Student: The target is the dinitrogenase iron-molybdenum cofactor biosynthesis protein from Clostridium carboxidivorans.

Target sequence: MLLAYSKYILYIKECLNIEFFMKLQFEFGGEFMNYKVAFVSNDGKNVNENFETSRKLFIFEIKENIAEYLETRESDLCFEERGHNEKHMKTLLNLISDCKAIFVKNIGYMALVFLKFNGIKAFETDYSISDVIEGILSSSFEI

Starting nanobody, numbered sequentially: DVQLQASGGGSVQAGGSLRLSCVASQNISSFVFMGWYRQVPGSQRERVALISKRRINYAGSVEGRFTISRDNAKNSIYLQMNNLKPEDSAVYYCRAFDGGPYWGQGTQVTVSS

The predicted pose of the binder on its target:
């Protein structure tokens, strides 16, 4: 009985996760050129920070069916420029202007629109960086 | 901090084989990737091979001759280098990413004609 419920729970999780990974396949599927993605994280392991208050962005390049860490970019804004400050938003955009996508825990509607106008797709998630990368690469590999 | 210890370098004649090893100081099952890079004096480090949970990538110049592998139980990756050429001579570095990037100490590979 416990094993049967565990299998059912895992199946439900996989079905619920399909929507996020289908979005990854839609955005990254069929892409054969090299591109960069950014992860907003305070520990370099999980997507766990909000876009508007982010300090560290981990940059990976997707190429040849593998992801390679390039660098960590840091916001240099002082504490008095918190929140929806236009200067903070422009600073964050400049830090990721070469990226195809950014992965964040949460992002406000205004920031989302701002990124879209600049050709950057934002994804909200609490998955690990490793799991998101696997999802990106699986969508590219299967095409 | 992750410590990476590379070993297995040495001198061989062209056509020979070598096997490099890289041991991590902690469990590698959660690492985003590990891999091998190499550097010739006066040049930048170049990617040789990368391995992640389910995927492997090789530089074109080594594909078919080199094989990367991973042993989670020993917290290690390996690079089997076959049919070595003089242009494979370089210092080989192990690299990993887990919360941040890490480099091991280099191990010299020298292939003579």
């Amino acid at each position: 009985m416990l094993l049967a419920y565990s299998k059912y729970i895992l199946y439900i999780k996989e079905c619920l996760n399909i929507e996020f990974f289908m979005k990854l396949q839609f955005e990254f599927g069929g892409e054969f050129m090299n591109y960069k993605v950014a992860f907003v994280s305070n520990d370099g392991k999980n997507v766990n920070e909000n876009f508007e208050t982010s300090r560290k962005l981990f940059i990976f390049e997707i190429k040849e069916n593998i992801a390679e860490y390039l660098e960590t970019r840091e916001s240099d804004l002082c504490f008095e420029e918190r929140g929806h400050n236009e200067k903070h938003m422009k600073t964050l955009l400049n830090l990721i202007s070469d990226c195809k996508a950014i992965f964040v825990k949460n992002i406000g509607y205004m920031a989302l629109v701002f990124l879209k106008f600049n050709g950057i797709k934002a994804f909200e998630t609490d998955y690990s960086i490793s799991d998101v990368i696997e999802g990106i690469l699986s969508s590219s590999f299967e095409i | 901090d992750v410590q990476l210890q590379a070993s297995g370098g040495g001198s061989v004649q062209a056509g020979g084989s070598l096997r490099l090893s890289c041991v991590a100081s902690q469990n590698i099952s959660s690492f985003v990737f590990m891999g091998w890079y190499r550097q010739v004096p006066g040049s930048q480090r170049e990617r040789v091979a990368l391995i992640s949970k389910r995927r492997i990538n090789y530089a074109g110049s080594v594909e078919g001759r080199f094989t990367i592998s991973r042993d989670n139980a020993k917290n290690s990756i390996y690079l089997q280098m076959n049919n070595l050429k003089p242009e494979d001579s370089a210092v080989y570095y192990c690299r990993a990413f887990d919360g941040g990037p890490y480099w091991g100490q280099g191990t010299q590979v020298t292939v003579s004609s």

Tutor: Every structure and binding change here comes from a computer prediction, with nothing measured in a lab.

Student: The first step changes the binder with Leu50→Tyr and Arg95→Trp. What happens?

Tutor: Predicted affinity falls sharply. Leu50, in CDR2, rests against the target's Ile66 and Glu68, while Arg95, in CDR3, only grazes Glu68 and Tyr69. With both rings added, the binder has no reliable placement. Crowding is plausible, but either change could be responsible. The starting design remains our template.

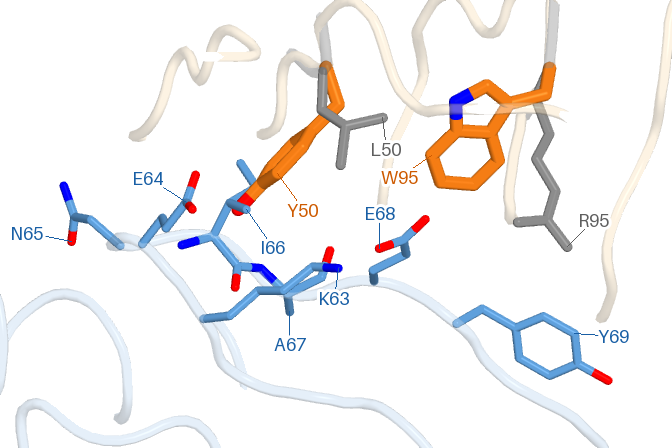
Leu50→Tyr and Arg95→Trp overlaid on the earlier pose near target residues Lys63 to Tyr69, with old side chains gray, new ones orange and the target blue. Only one of the repeated predictions is pictured each time, with dashes for its possible hydrogen bonds; only those that persist from model to model count as bonds in the text.

Student: What about Phe33→Tyr with Arg54→Lys?

Tutor: The modelled interface improves, and this becomes the template. In CDR1, Phe33 lies against the target's Tyr69. Tyrosine keeps that contact, adds packing on Glu68 and hydrogen-bonds to Tyr69's backbone. In CDR2, Arg54 leans on the target's Glu134, which lysine only brushes. The added hydroxyl seems the likelier benefit, though this step cannot separate the two.

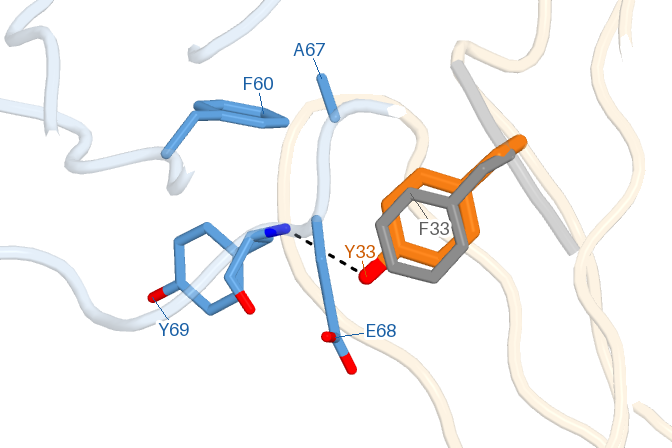
Phe33→Tyr beside the target's Phe60, Glu68 and Tyr69.

Student: And Pro101→Ala, in CDR3?

Tutor: That is expected to hurt, so proline stays. Both residues touch the target's Tyr69, but the binder's Val32 loses contact with target Ser130. Proline's rigidity may help hold the loop in shape.

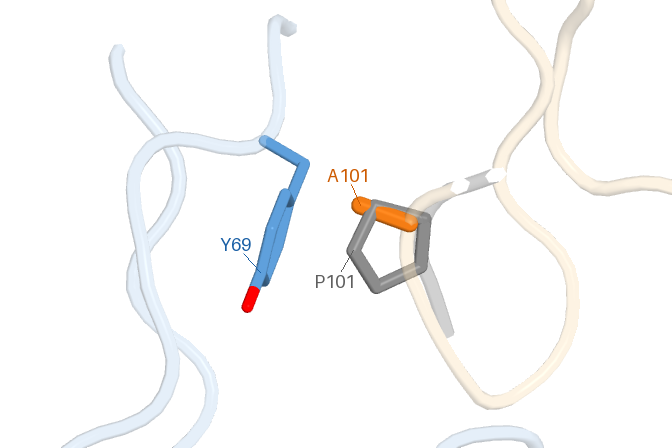
Pro101→Ala next to the target's Tyr69.

Student: How does Val32→Leu fare?

Tutor: Predicted affinity rises. In the template, this CDR1 valine packs only against the target's Ser130. Leucine also reaches Phe60 on a strand and Ile133 on a helix, so the longer side chain probably fills a largely hydrophobic patch better. We carry it forward.

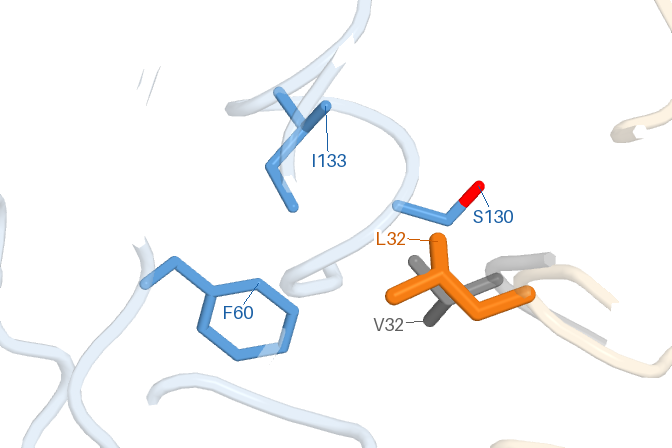
Val32→Leu among the target's Phe60, Ser130 and Ile133.

Student: What does Leu50→Ile do?

Tutor: Predicted affinity is essentially unchanged. Isoleucine has the same size and oily character, and it meets the same target residues, Ile66 and Glu68. The template keeps leucine.

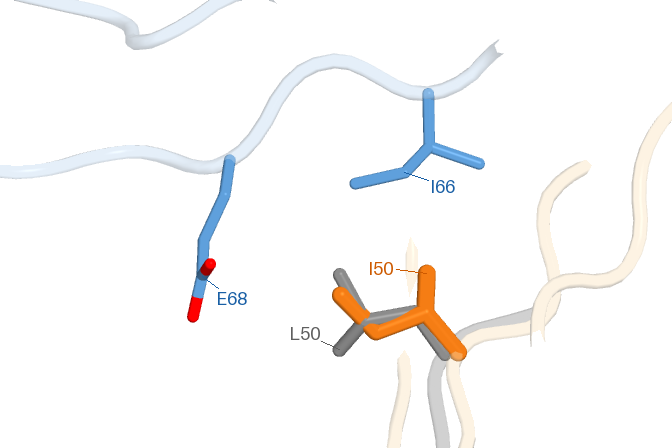
Leu50→Ile against the target's Ile66 and Glu68.

Student: And Leu32→His?

Tutor: It is inferior by the score, so Leu32 stays. Histidine still meets the target's Phe60, Ser130 and Ile133, but a polar ring probably suits them less well. Elsewhere, the binder's Ile56 loses a backbone hydrogen bond to target Asn65, and its Phe97 loses contact with target Phe58.

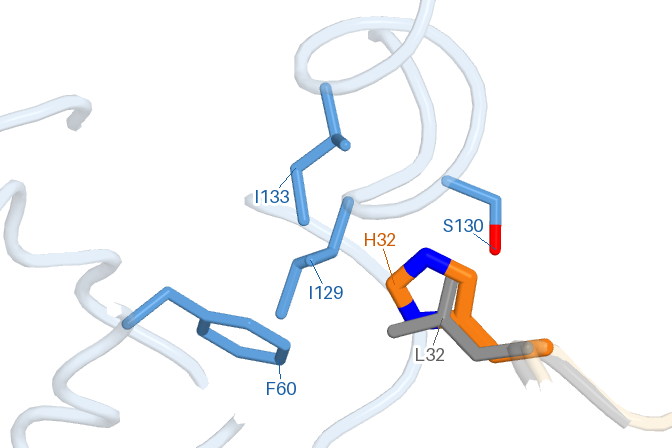
Leu32→His near the target's Phe60, Ile129, Ser130 and Ile133.

Student: Suppose we take Tyr33→Phe on its own?

Tutor: The modelled interface deteriorates. Phenylalanine still lies against the target's Tyr69, but the backbone hydrogen bond and the Glu68 contact disappear, and the binder's Leu32 slips off target Ile133. Only the hydroxyl differs, so this isolates its value. We retain Tyr33.

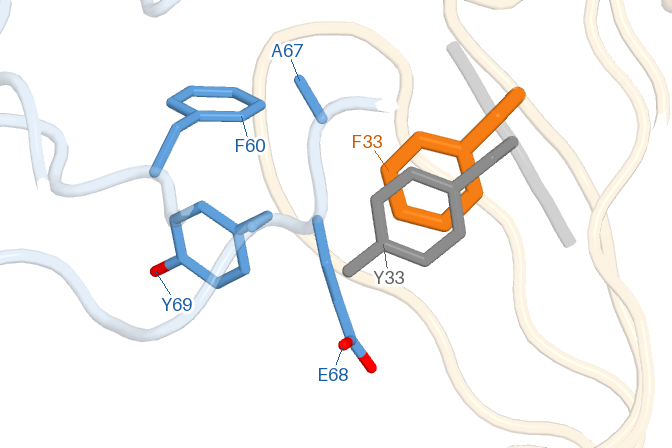
Tyr33→Phe beside the target's Phe60, Glu68 and Tyr69.

Student: What comes of Arg95→Gly with Phe97→Tyr?

Tutor: Predicted affinity increases, giving a new template. Phe97, in CDR3, sits against the target's Phe58, Phe60 and Tyr69. Tyrosine keeps the latter two and hydrogen-bonds to the backbone of Gly44 in a target loop. Arg95 only skims Tyr69, and glycine makes no lasting contact. The binder's Tyr33 also stops packing against Tyr69. The new bond may explain the gain, but removing arginine could matter too.

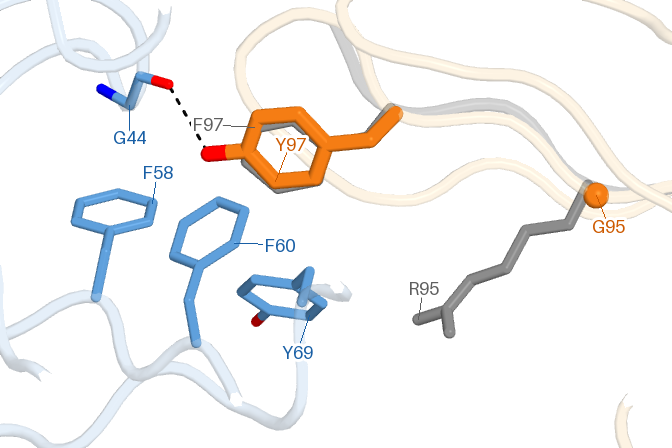
Phe97→Tyr and Arg95→Gly with the target's Gly44, Phe58, Phe60 and Tyr69.

Student: Then Tyr97→Ala?

Tutor: Predicted affinity falls steeply, and the template stands. Alanine loses both the Gly44 bond and the packing on Phe60 and Tyr69, suggesting that the tyrosine is an anchor. The binder's Lys54 gains packing on target Glu134, but its framework Arg47 loses a salt bridge to target Glu68.

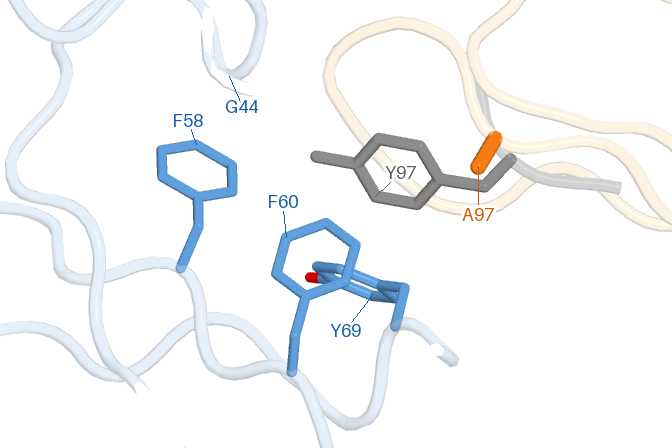
Tyr97→Ala facing the target's Gly44, Phe58, Phe60 and Tyr69.

Student: How about Tyr97→His with Gly99→Tyr?

Tutor: The pair is expected to hurt badly, so neither is kept. No dependable binding pose emerges. Histidine is shorter than tyrosine and may be unable to bridge the target's aromatic rings and Gly44. Gly99, also in CDR3, lies just within reach of the target's Asp43, Gly44, Lys45 and Phe58, where a ring might not fit easily.

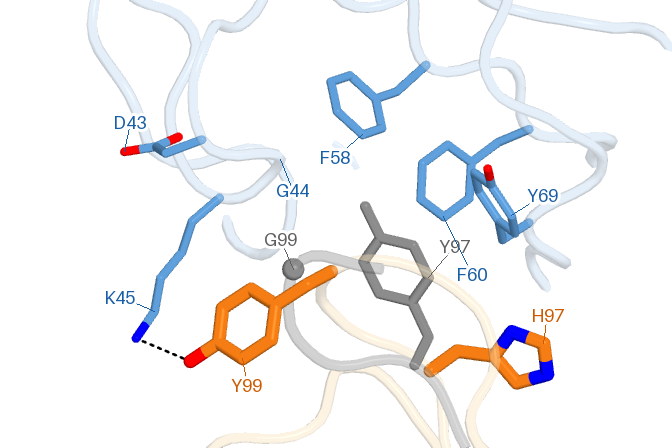
Tyr97→His and Gly99→Tyr near the target's Asp43 to Lys45, Phe58, Phe60 and Tyr69.

Student: And Gly99→Tyr paired with Tyr58→Asp?

Tutor: Predicted affinity decreases, leaving the template as it is. The binder's Tyr58, in CDR2, grazes target Glu64; aspartate makes no steady contact and might be repelled. Tyr99 does find room against the target's Asp43 and Lys45. The binder's Ser30 also gains a backbone hydrogen bond to Lys45, and its Arg47 and Lys54 add packing. These mostly added contacts don't explain the decline, and neither change is isolated.

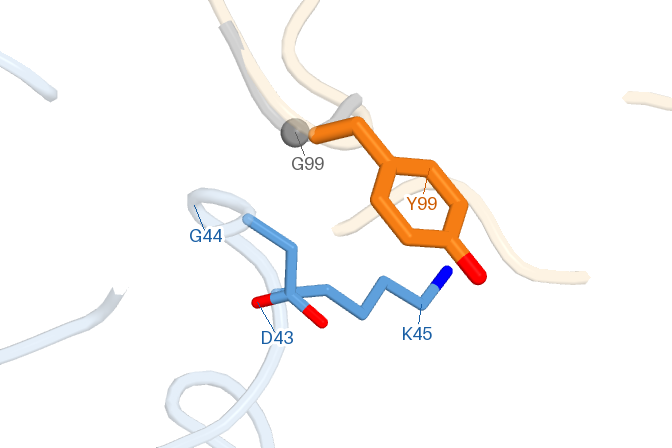
Gly99→Tyr beside the target's Asp43, Gly44 and Lys45.

Student: What happens with Leu50→Pro and Gly99→Trp?

Tutor: The modelled interface deteriorates severely, with no trustworthy pose, so both are dropped. Proline could distort the binder's strand that faces target Ile66 and Glu68, while tryptophan could crowd the target's loop around Gly44. Either might be enough.

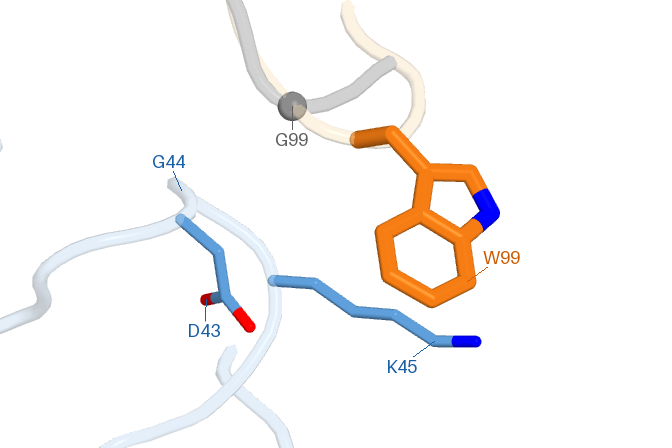
Gly99→Trp near the target's Asp43, Gly44 and Lys45.

Student: And Leu32→Phe with Tyr97→Arg?

Tutor: This is far inferior by the score, and the template holds. The binder's position becomes uncertain. Both original residues touch the target's Phe60. Phenylalanine may overfill leucine's space, and arginine brings a flexible, charged chain where a ring sat, but we cannot divide the blame.

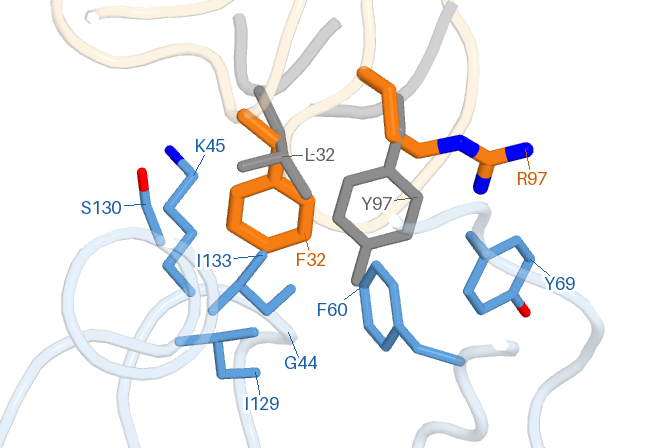
Leu32→Phe and Tyr97→Arg near the target's Gly44, Phe60, Tyr69 and Ile133.

Student: What about Lys54→Asn with Pro101→Tyr?

Tutor: Predicted affinity falls, so we keep neither. In the current template, Lys54 forms a salt bridge with the target's Glu134, which the shorter, neutral asparagine hardly reaches. Tyr101 touches target Tyr69 as proline does, while the binder's framework Tyr37 loses packing on target Glu68. Losing the charge or proline's rigidity could each contribute.

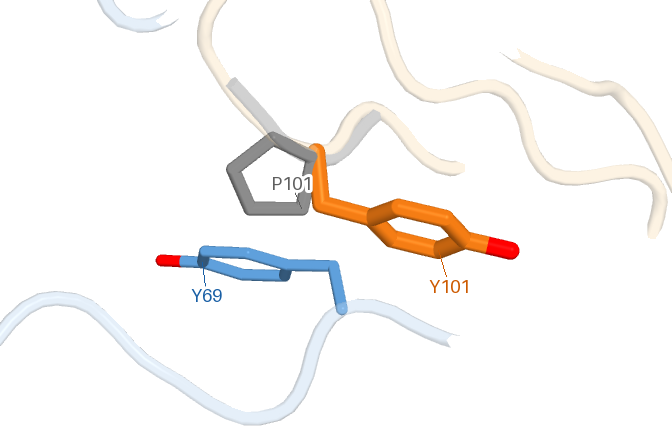
Pro101→Tyr next to the target's Tyr69.

Student: How does Asp98→Glu, in CDR3, turn out?

Tutor: The modelled interface is about as good as before. Both acids form a salt bridge with the target's Lys45. Glutamate adds packing there, while the binder's Leu50 loses contact with target Ile66. Either length seems acceptable, and Asp98 stays.

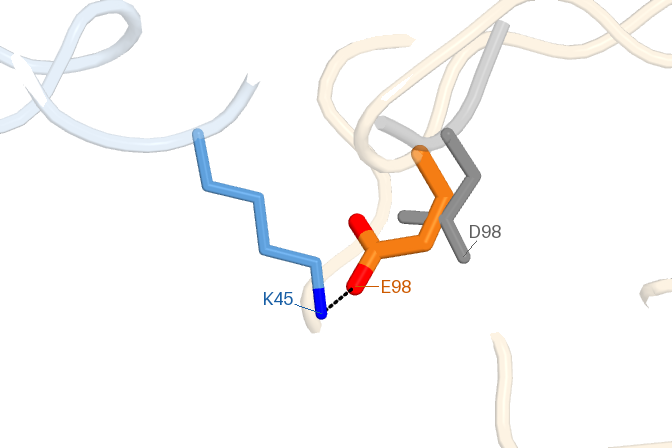
Asp98→Glu beside the target's Lys45.

Student: Which design is best overall?

Tutor: The one carrying Val32→Leu, Phe33→Tyr, Arg54→Lys, Arg95→Gly and Phe97→Tyr. Its predicted affinity is far above the start's, and its interface is confidently modelled.

Final sequence: DVQLQASGGGSVQAGGSLRLSCVASQNISSFLYMGWYRQVPGSQRERVALISKKRINYAGSVEGRFTISRDNAKNSIYLQMNNLKPEDSAVYYCGAYDGGPYWGQGTQVTVSS

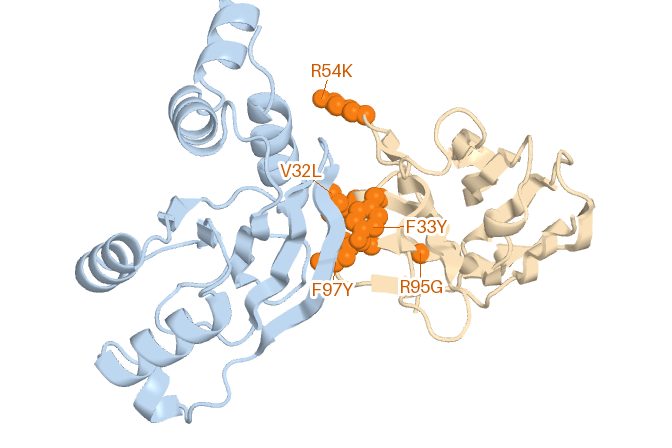
The whole final complex, with the target pale blue, the binder pale orange and side chains that differ from the start as orange spheres.

Student: So what does this target want from a binder?

Tutor: The predictions favor tyrosines at binder positions 33 and 97, combining ring packing with hydrogen bonds to the target's backbone at Tyr69 and Gly44. They favor leucine at 32 against the target's Phe60 and Ile133, leucine or isoleucine at 50 by its Ile66, and proline at 101 against its Tyr69.

Around that core, the modelled interface pairs opposite charges: either acid at 98 with target Lys45, Lys54 and Arg55 with target Glu134, and Arg47 with target Glu68. The binder's Tyr37 and Asn57 hydrogen-bond to target Glu68 and Glu64, though positions 37, 47, 55 and 57 are untested.

The predictions argue against stripping the ring from 97, removing the hydroxyl at 33, or putting histidine at 32 or alanine at 101. Large rings at 32, 50, 95 or 99, and proline at 50, also look risky, though that evidence comes only from paired changes.